# Reshaping a minibinder against ribosomal protein uL5

The starting design is a 64-residue minibinder with two helices joined by a loop. It lies across the strands and adjoining loops of its target, large ribosomal subunit protein uL5 from unclassified Pelagibacteraceae. All structures and binding outcomes here are computed predictions, not laboratory measurements.

Target: MSASIQELFNISDQLAKNLEIPHKLAVPKMTKIVVNAGIGSIKEDNKAIEKMKKDLSLITGQAPVVRLSKKAIASFKIRKGMPVGLSVTLRKNIMMEFYDRLVNIAMPRIKDFRGYSKKSFDGQGNITIGIKDHIIFPEISVENVENIFGFDITIATSATNDKEGYELLKLMNFPFLN

Starting design: PDYEKFTREQLEKEAIYLKKRLRNFFGQLATYQDDDEAEFVKRIARAKIKKFGKQLEEVERLLQ

A model of the two together, with the target as the first chain:
């Protein structure tokens, strides 16, 4: 059993107490992590896209899917059928292993990092954060990077409101602003 | 964020960042299928577009 699973089990009683929930089986938990990377600056460069896919696969532990646009968006110079992003949905053990590396290894590498705002919640207990430079992950060698890219990470929870989501992630060591 | 405390250089960098995030979220709306899992991603994208759109308007106002 991974350390992340043991941590979640260990926090259920405290989380139920913090949220005044009578049953620890009813406490919120992380359900999935969705990673989305935009391809804007390297569009139609297939070699660069493949390098991004390799880097994101190393970071997440799972192969990403290329997202193709179904409609044109003139303001962003996006044509129908054009690659616009990479996505990965992480669940179960892969999700928890990624979360551990994200919070305990990658985030401390962010320059001048002070944490994320609680306003990043969506109103339903899910949070989306932006990573500006993927090189904060130890799986990526800075010397060999041709294109630094960023991506958005959405942590989905079974919480019904932002208070529940906040208390869950706080107990899971998520770095919030003071 | 309190954009009135940002320098002009910080506001210019913030505008670039907000446009990049908006492009990604519009891209998400343009690509995901209409199924239950896609509705989760799309709902979040719509909310973020609204939030970052308002932030970009404020940053651009301060840059005028």
């Amino acid at each position: 059993m991974s350390a992340s699973i043991q941590e979640l089990f260990n926090i259920s009683d405290q989380l139920a107490k913090n949220l005044e929930i009578p049953h620890k089986l009813a406490v919120p938990k992380m359900t999935k992590i969705v990673v989305n990377a935009g391809i804007g600056s390297i569009k139609e460069d297939n070699k660069a896209i493949e390098k991004m896919k390799k880097d994101l696969s190393l970071i997440t532990g799972q192969a990403p899917v290329v997202r193709l646009s179904k409609k044109a968006i003139a303001s962003f110079k996006i044509r129908k059928g054009m690659p616009v992003g990479l996505s990965v949905t992480l669940r179960k053990n892969i999700m928890m292993e990624f979360y551990d590396r994200l919070v305990n290894i990658a985030m401390p590498r962010i320059k001048d990092f002070r944490g994320y705002s609680k306003k990043s919640f969506d109103g339903q207990g899910n949070i989306t954060i932006g990573i500006k430079d993927h090189i904060i992950f130890p799986e990526i060698s800075v010397e060999n990077v041709e294109n630094i890219f960023g991506f958005d990470i959405t942590i989905a929870t079974s919480a019904t409101n932002d208070k529940e989501g906040y208390e869950l992630l706080k107990l899971m060591n998520f770095p919030f602003l003071n | 964020p309190d954009y009135e405390k940002f320098t002009r250089e910080q506001l210019e960098k913030e505008a670039i960042y907000l446009k990049k995030r908006l492009r990604n979220f519009f891209g998400q709306l343009a690509t995901y299928q209409d199924d239950d899992e896609a509705e989760f991603v799309k709902r979040i994208a719509r909310a973020k577009i609204k939030k970052f759109g308002k932030q970009l308007e404020e940053v651009e106002r301060l840059l005028q």

The binder's first helix runs past the target's F76, D152, N36 and R67, while its second meets the target's K32, D122 and T128. Each step alters the parent, meaning the best design so far, and is compared with it.

## Step 1: R23V and N24F

Binder R23 rests against target G40, F76 and I78, while binder N24 touches target G38 and hydrogen-bonds to R67 and D152. What happens if both become hydrophobic?

Result: The variant is a far poorer predicted binder, with no reliable placement on the target. Losing arginine's reach or asparagine's polar group could be responsible.

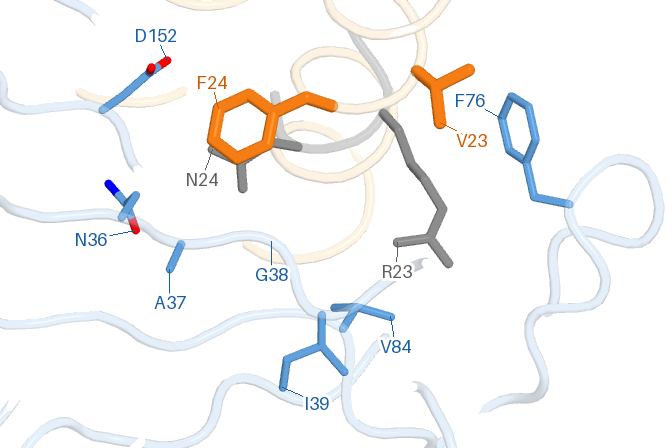
R23V and N24F near target G38, F76 and D152, with old side chains gray, new ones orange and target residues blue. Each close-up shows one of several predicted models, with close polar atoms joined by dashes; the description keeps to bonds found in a majority of the models.

## Step 2: R21N, L22Y and K51I

Binder R21 forms a salt bridge with target D152. Binder L22 grazes target F76, and binder K51 grazes target K119 and S120. How does replacing all three fare?

Result: The set is computed to be strongly unfavorable, and its position is uncertain. The missing positive charge at 21 is a plausible cause, though not isolated here.

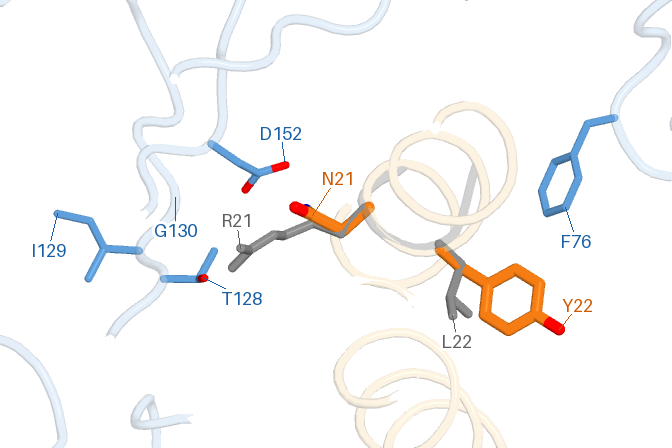
R21N and L22Y near target F76 and D152, with the variant laid onto the earlier design's pose.

## Step 3: Q33E

Binder Q33, in the loop, only brushes target K70. What does a negative charge do here?

Result: Predicted binding is about the same, so the parent stays. The glutamate skims target K71 without forming a salt bridge, which may be why it adds nothing.

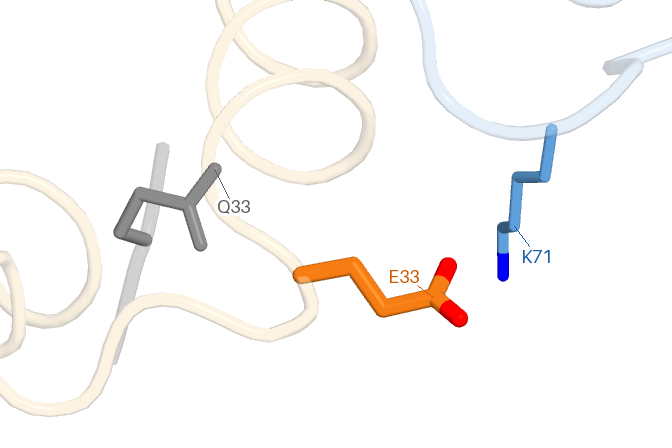
Q33E beside target K71, with the old binder laid onto the new pose.

## Step 4: F25Q

Binder F25 lies against target D152. Does polar glutamine suit this spot?

Result: This is a poorer predicted binder, with no dependable pose. Despite its acidic neighbor, the ring probably supplies packing that a flexible amide cannot.

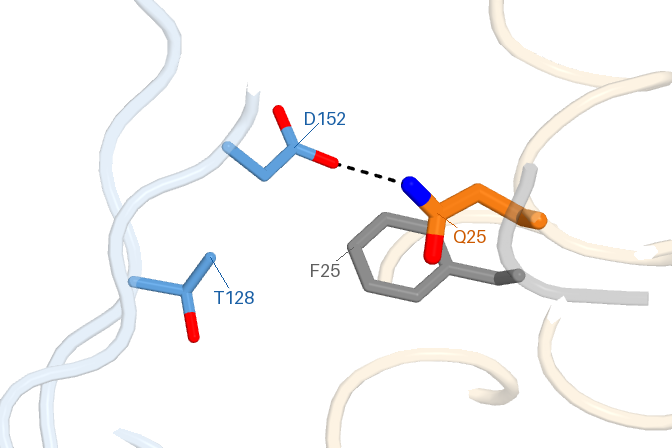
F25Q near target T128 and D152.

## Step 5: V41M

Binder V41, on the second helix, hardly reaches target V34. What does a longer side chain do?

Result: The substitution is computed to be favorable and enters the parent. Methionine packs against target V34, and this hydrophobic contact apparently outweighs the loss of binder Y32's hydrogen bonds to target N36 and S87.

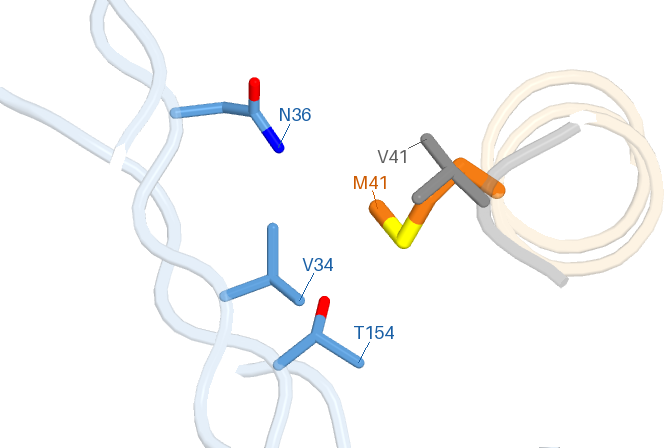
V41M near target V34, N36 and T154.

## Step 6: R21Y

Binder R21 pairs with target D152. Can tyrosine take its place?

Result: The variant is a much poorer predicted binder. Tyrosine makes only glancing contact with target G130 and I131, and the salt bridge is gone. Together with step 2, this suggests the charge pair is an anchor.

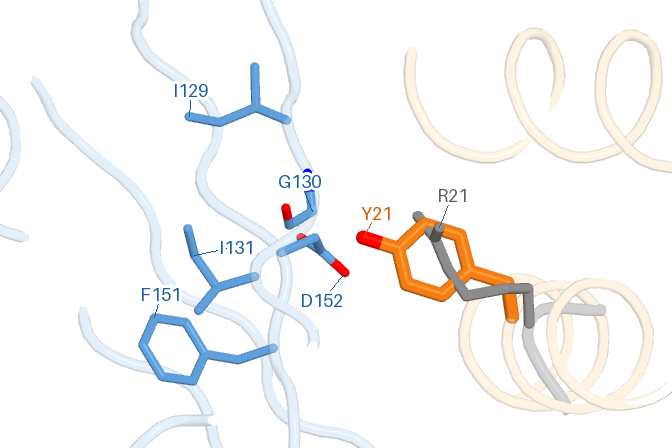
R21Y near target G130, I131 and D152.

## Step 7: F40Y and M41F

Binder F40 contacts target K32, N126, T154 and A156, and binder M41 contacts target V34. How do tyrosine and phenylalanine compare?

Result: The pair is computed to be highly unfavorable. Binder Y40 keeps only target N126, now with a hydrogen bond, while binder F41 meets target V34 and T154. Either the narrowed packing at 40 or the rigid ring at 41 could be at fault.

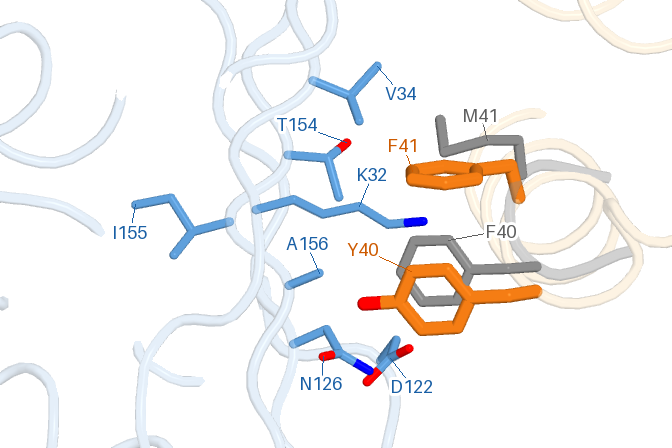
F40Y and M41F near target K32, V34, N126 and T154.

## Step 8: L22I, N24Q and G27F

Binder L22 brushes target F76, binder N24 rests on target G38, and binder G27 lies just within reach of target I78 and V84. What follows from changing them together?

Result: The set is computed to be roughly neutral and is not kept. Binder F27 packs against target F76, I78 and V84, but the pose shifts. Binder positions 22 and 24 lose steady contact and Y17 and R23 lose packing, so gains and losses may cancel.

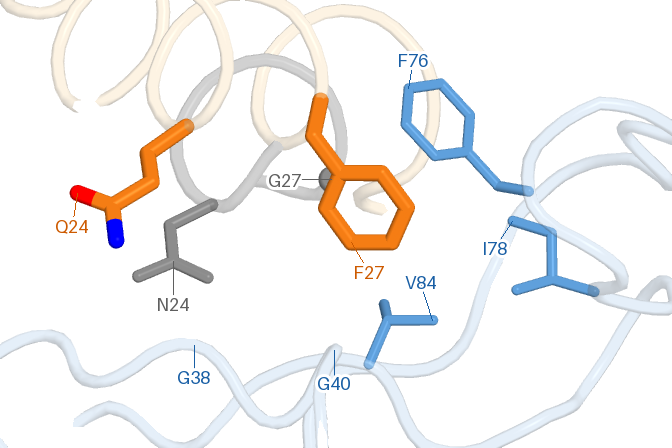
G27F and N24Q near target G38, F76, I78 and V84.

## Step 9: T31W

Binder T31 sits against target R67 and L68. How does tryptophan fare here?

Result: It gives a better predicted binder, which becomes the parent. The ring spreads across target N36, R67, V84 and G85, probably covering surface that threonine left open, as glycine has no side chain. Binder Q28 and Y32 also gain hydrogen bonds to target N36, and binder M41 reaches target T154.

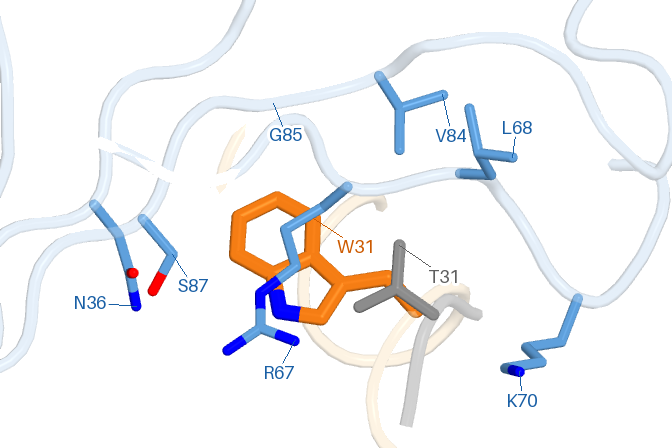
T31W near target N36, R67, V84 and G85.

## Step 10: G27S, Q33E and A47M

Binder G27 grazes target V84, binder Q33 now lies on target K70, and binder A47 has no consistent partner. What do these three substitutions do?

Result: Together they are computed to be favorable, and all are carried forward. Binder S27 packs against target V84, binder M47 reaches target D122, and binder E33 stays on target K70. The added packing is a likely reason, especially as Q33E alone was neutral earlier.

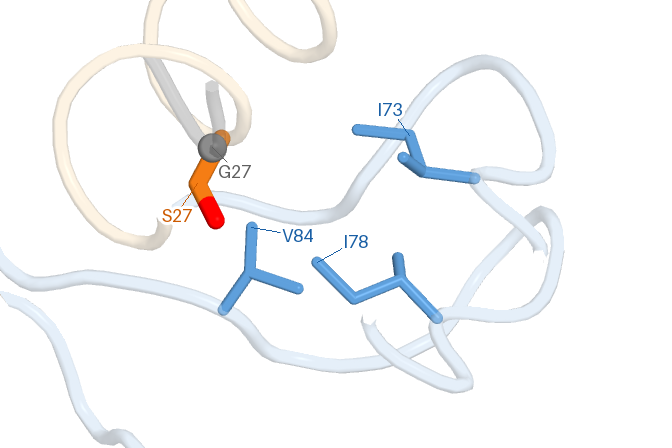
G27S near target I73, I78 and V84.

## Step 11: Y17H, S27V and R43K

Binder Y17 leans on target K132, and binder S27 on target V84. Binder R43 makes a salt bridge to target D122 and a hydrogen bond to Q124. Are similar side chains interchangeable here?

Result: The variant is a poorer predicted binder. Histidine and valine keep their partners, but lysine makes no lasting contact. Arginine's longer reach and forked tip may be needed, although the other substitutions could contribute.

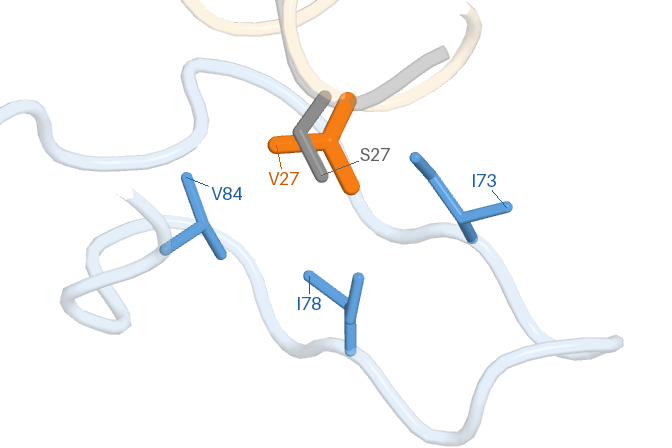
S27V near target I73, I78 and V84.

## Step 12: K19N and F40Y

Binder K19 skims target F76, and binder F40 contacts target K32, N126, T154 and A156. How does this pairing fare?

Result: Predicted binding hardly changes, and the parent stands. Binder N19 still skims target F76, while binder Y40 packs only against target K32. Broad packing at 40 seems dispensable, which shifts suspicion in step 7 toward M41F.

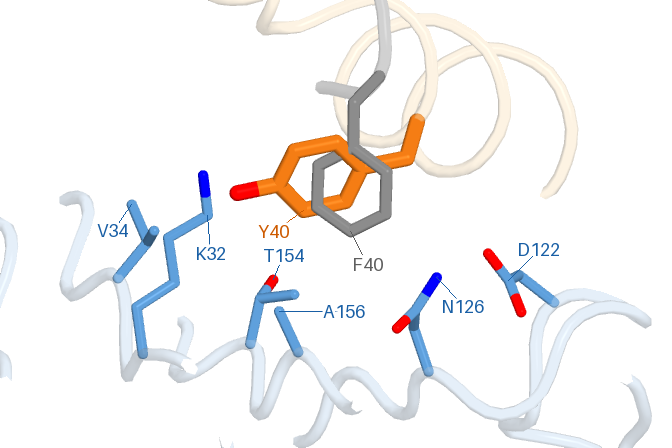
F40Y near target K32, N126, T154 and A156.

## Step 13: E33A

Binder E33 rests on target K70. What happens when it is trimmed to alanine?

Result: The substitution is computed to be about neutral and is not adopted. Alanine touches target K71 instead, suggesting again that a negative charge matters little here.

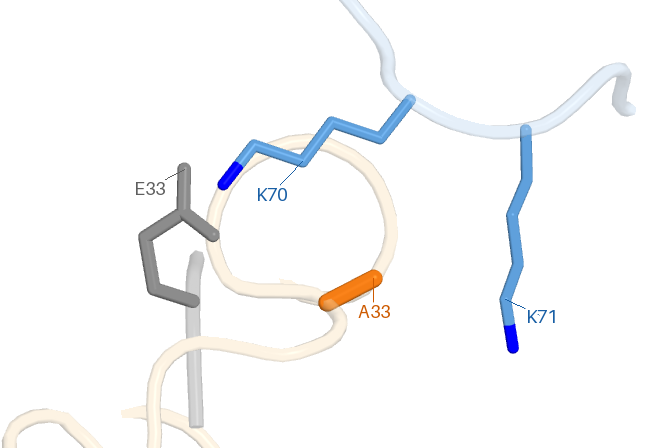
E33A near target K70 and K71, with the old binder laid onto the new pose.

## Step 14: Y17D, Y32W and K48V

Binder Y17 lies on target K132, and binder Y32 hydrogen-bonds to target N36. Binder K48 packs against target T128 and hydrogen-bonds to its backbone. What is the effect of exchanging all three?

Result: The combination is computed to be unfavorable. Aspartate and tryptophan only brush the target, valine has no steady contact, and binder R21 loses its salt bridge to target D152. Any of these losses could account for the decline.

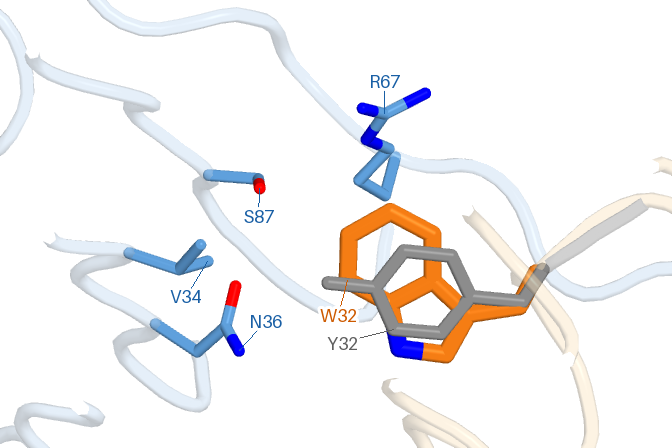
Y32W near target V34, N36, R67 and S87.

## Step 15: E33L and F40D

Binder E33 contacts target K70, while binder F40 spans target K32, N126, T154 and A156. What happens when the loop loses a charge and the helix gains one?

Result: This variant is a better predicted binder and becomes the parent. Binder D40 forms a salt bridge with target K32. Binder L33 packs against target K70 and adds a hydrogen bond to it through its own backbone. Either new interaction may explain the gain.

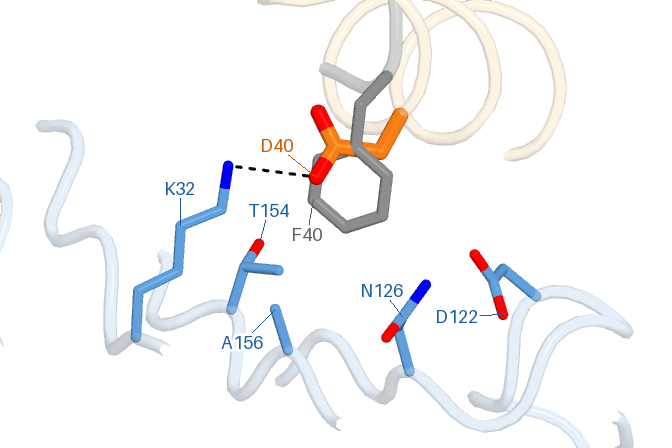
F40D near target K32, N126, T154 and A156.

## Step 16: R23L, A30G and M41F

Binder R23 packs against target G40, F76 and I78 and hydrogen-bonds to the F76 backbone. Binder A30 touches target S69 and K71 and shares a backbone hydrogen bond with K70. Binder M41 lies on target V34 and T154. How do the replacements fare?

Result: They are computed to be strongly unfavorable. Leucine keeps the packing without the hydrogen bond, glycine scarcely meets target K70, and phenylalanine extends to target K32. Binder D40 loses its salt bridge, and binder Y32 and L33 lose hydrogen bonds. The ring may disturb the pairing with target K32, but the causes cannot be separated.

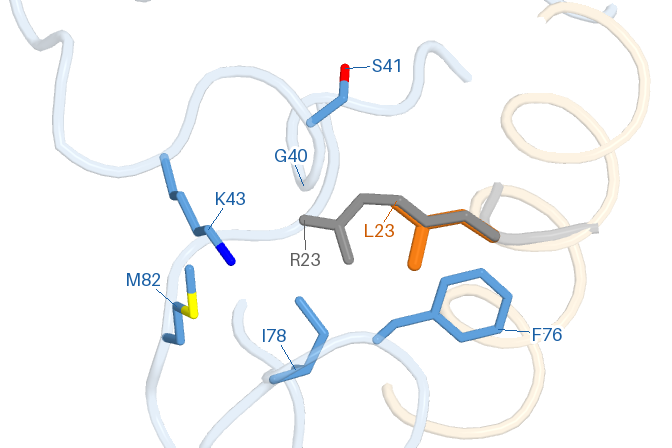
R23L near target G40, F76 and I78.

## What the predictions favor

The best design comes from step 15 and is a far better predicted binder than the start, with a confidently modelled interface. It carries G27S, T31W, Q33L, F40D, V41M and A47M.

Final design: PDYEKFTREQLEKEAIYLKKRLRNFFSQLAWYLDDDEAEDMKRIARMKIKKFGKQLEEVERLLQ

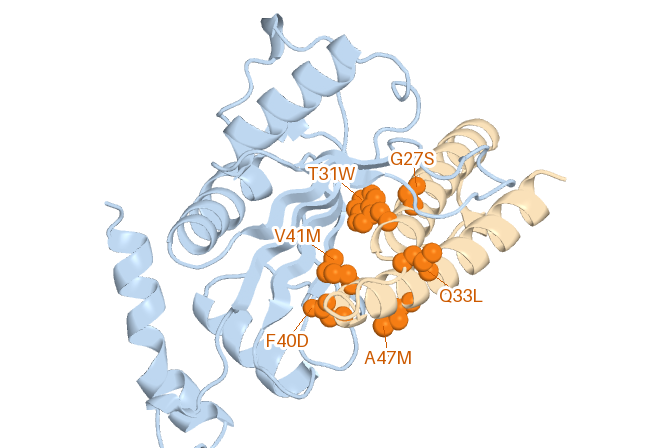
The final complex, with the target pale blue, the binder pale orange and side chains that differ from the start as orange spheres.

Single substitutions give the clearest guidance. The predictions favor arginine at binder position 21 facing target D152, phenylalanine at 25 beside it, tryptophan at 31 over target V84 and G85, and flexible, hydrophobic methionine at 41 against target V34.

Grouped substitutions give more tentative support to aspartate at binder position 40 facing target K32, arginine at 43 and methionine at 47 by target D122, serine at 27 on target V84, and leucine at 33 on target K70. They also favor keeping binder R23, A30, Y32 and K48, which all hydrogen-bond to the target.

The predictions argue against removing the charge at binder position 21 or putting glutamine at 25. Phenylalanine at 41 and hydrophobic replacements at 23 also look risky, though they appear only alongside other substitutions.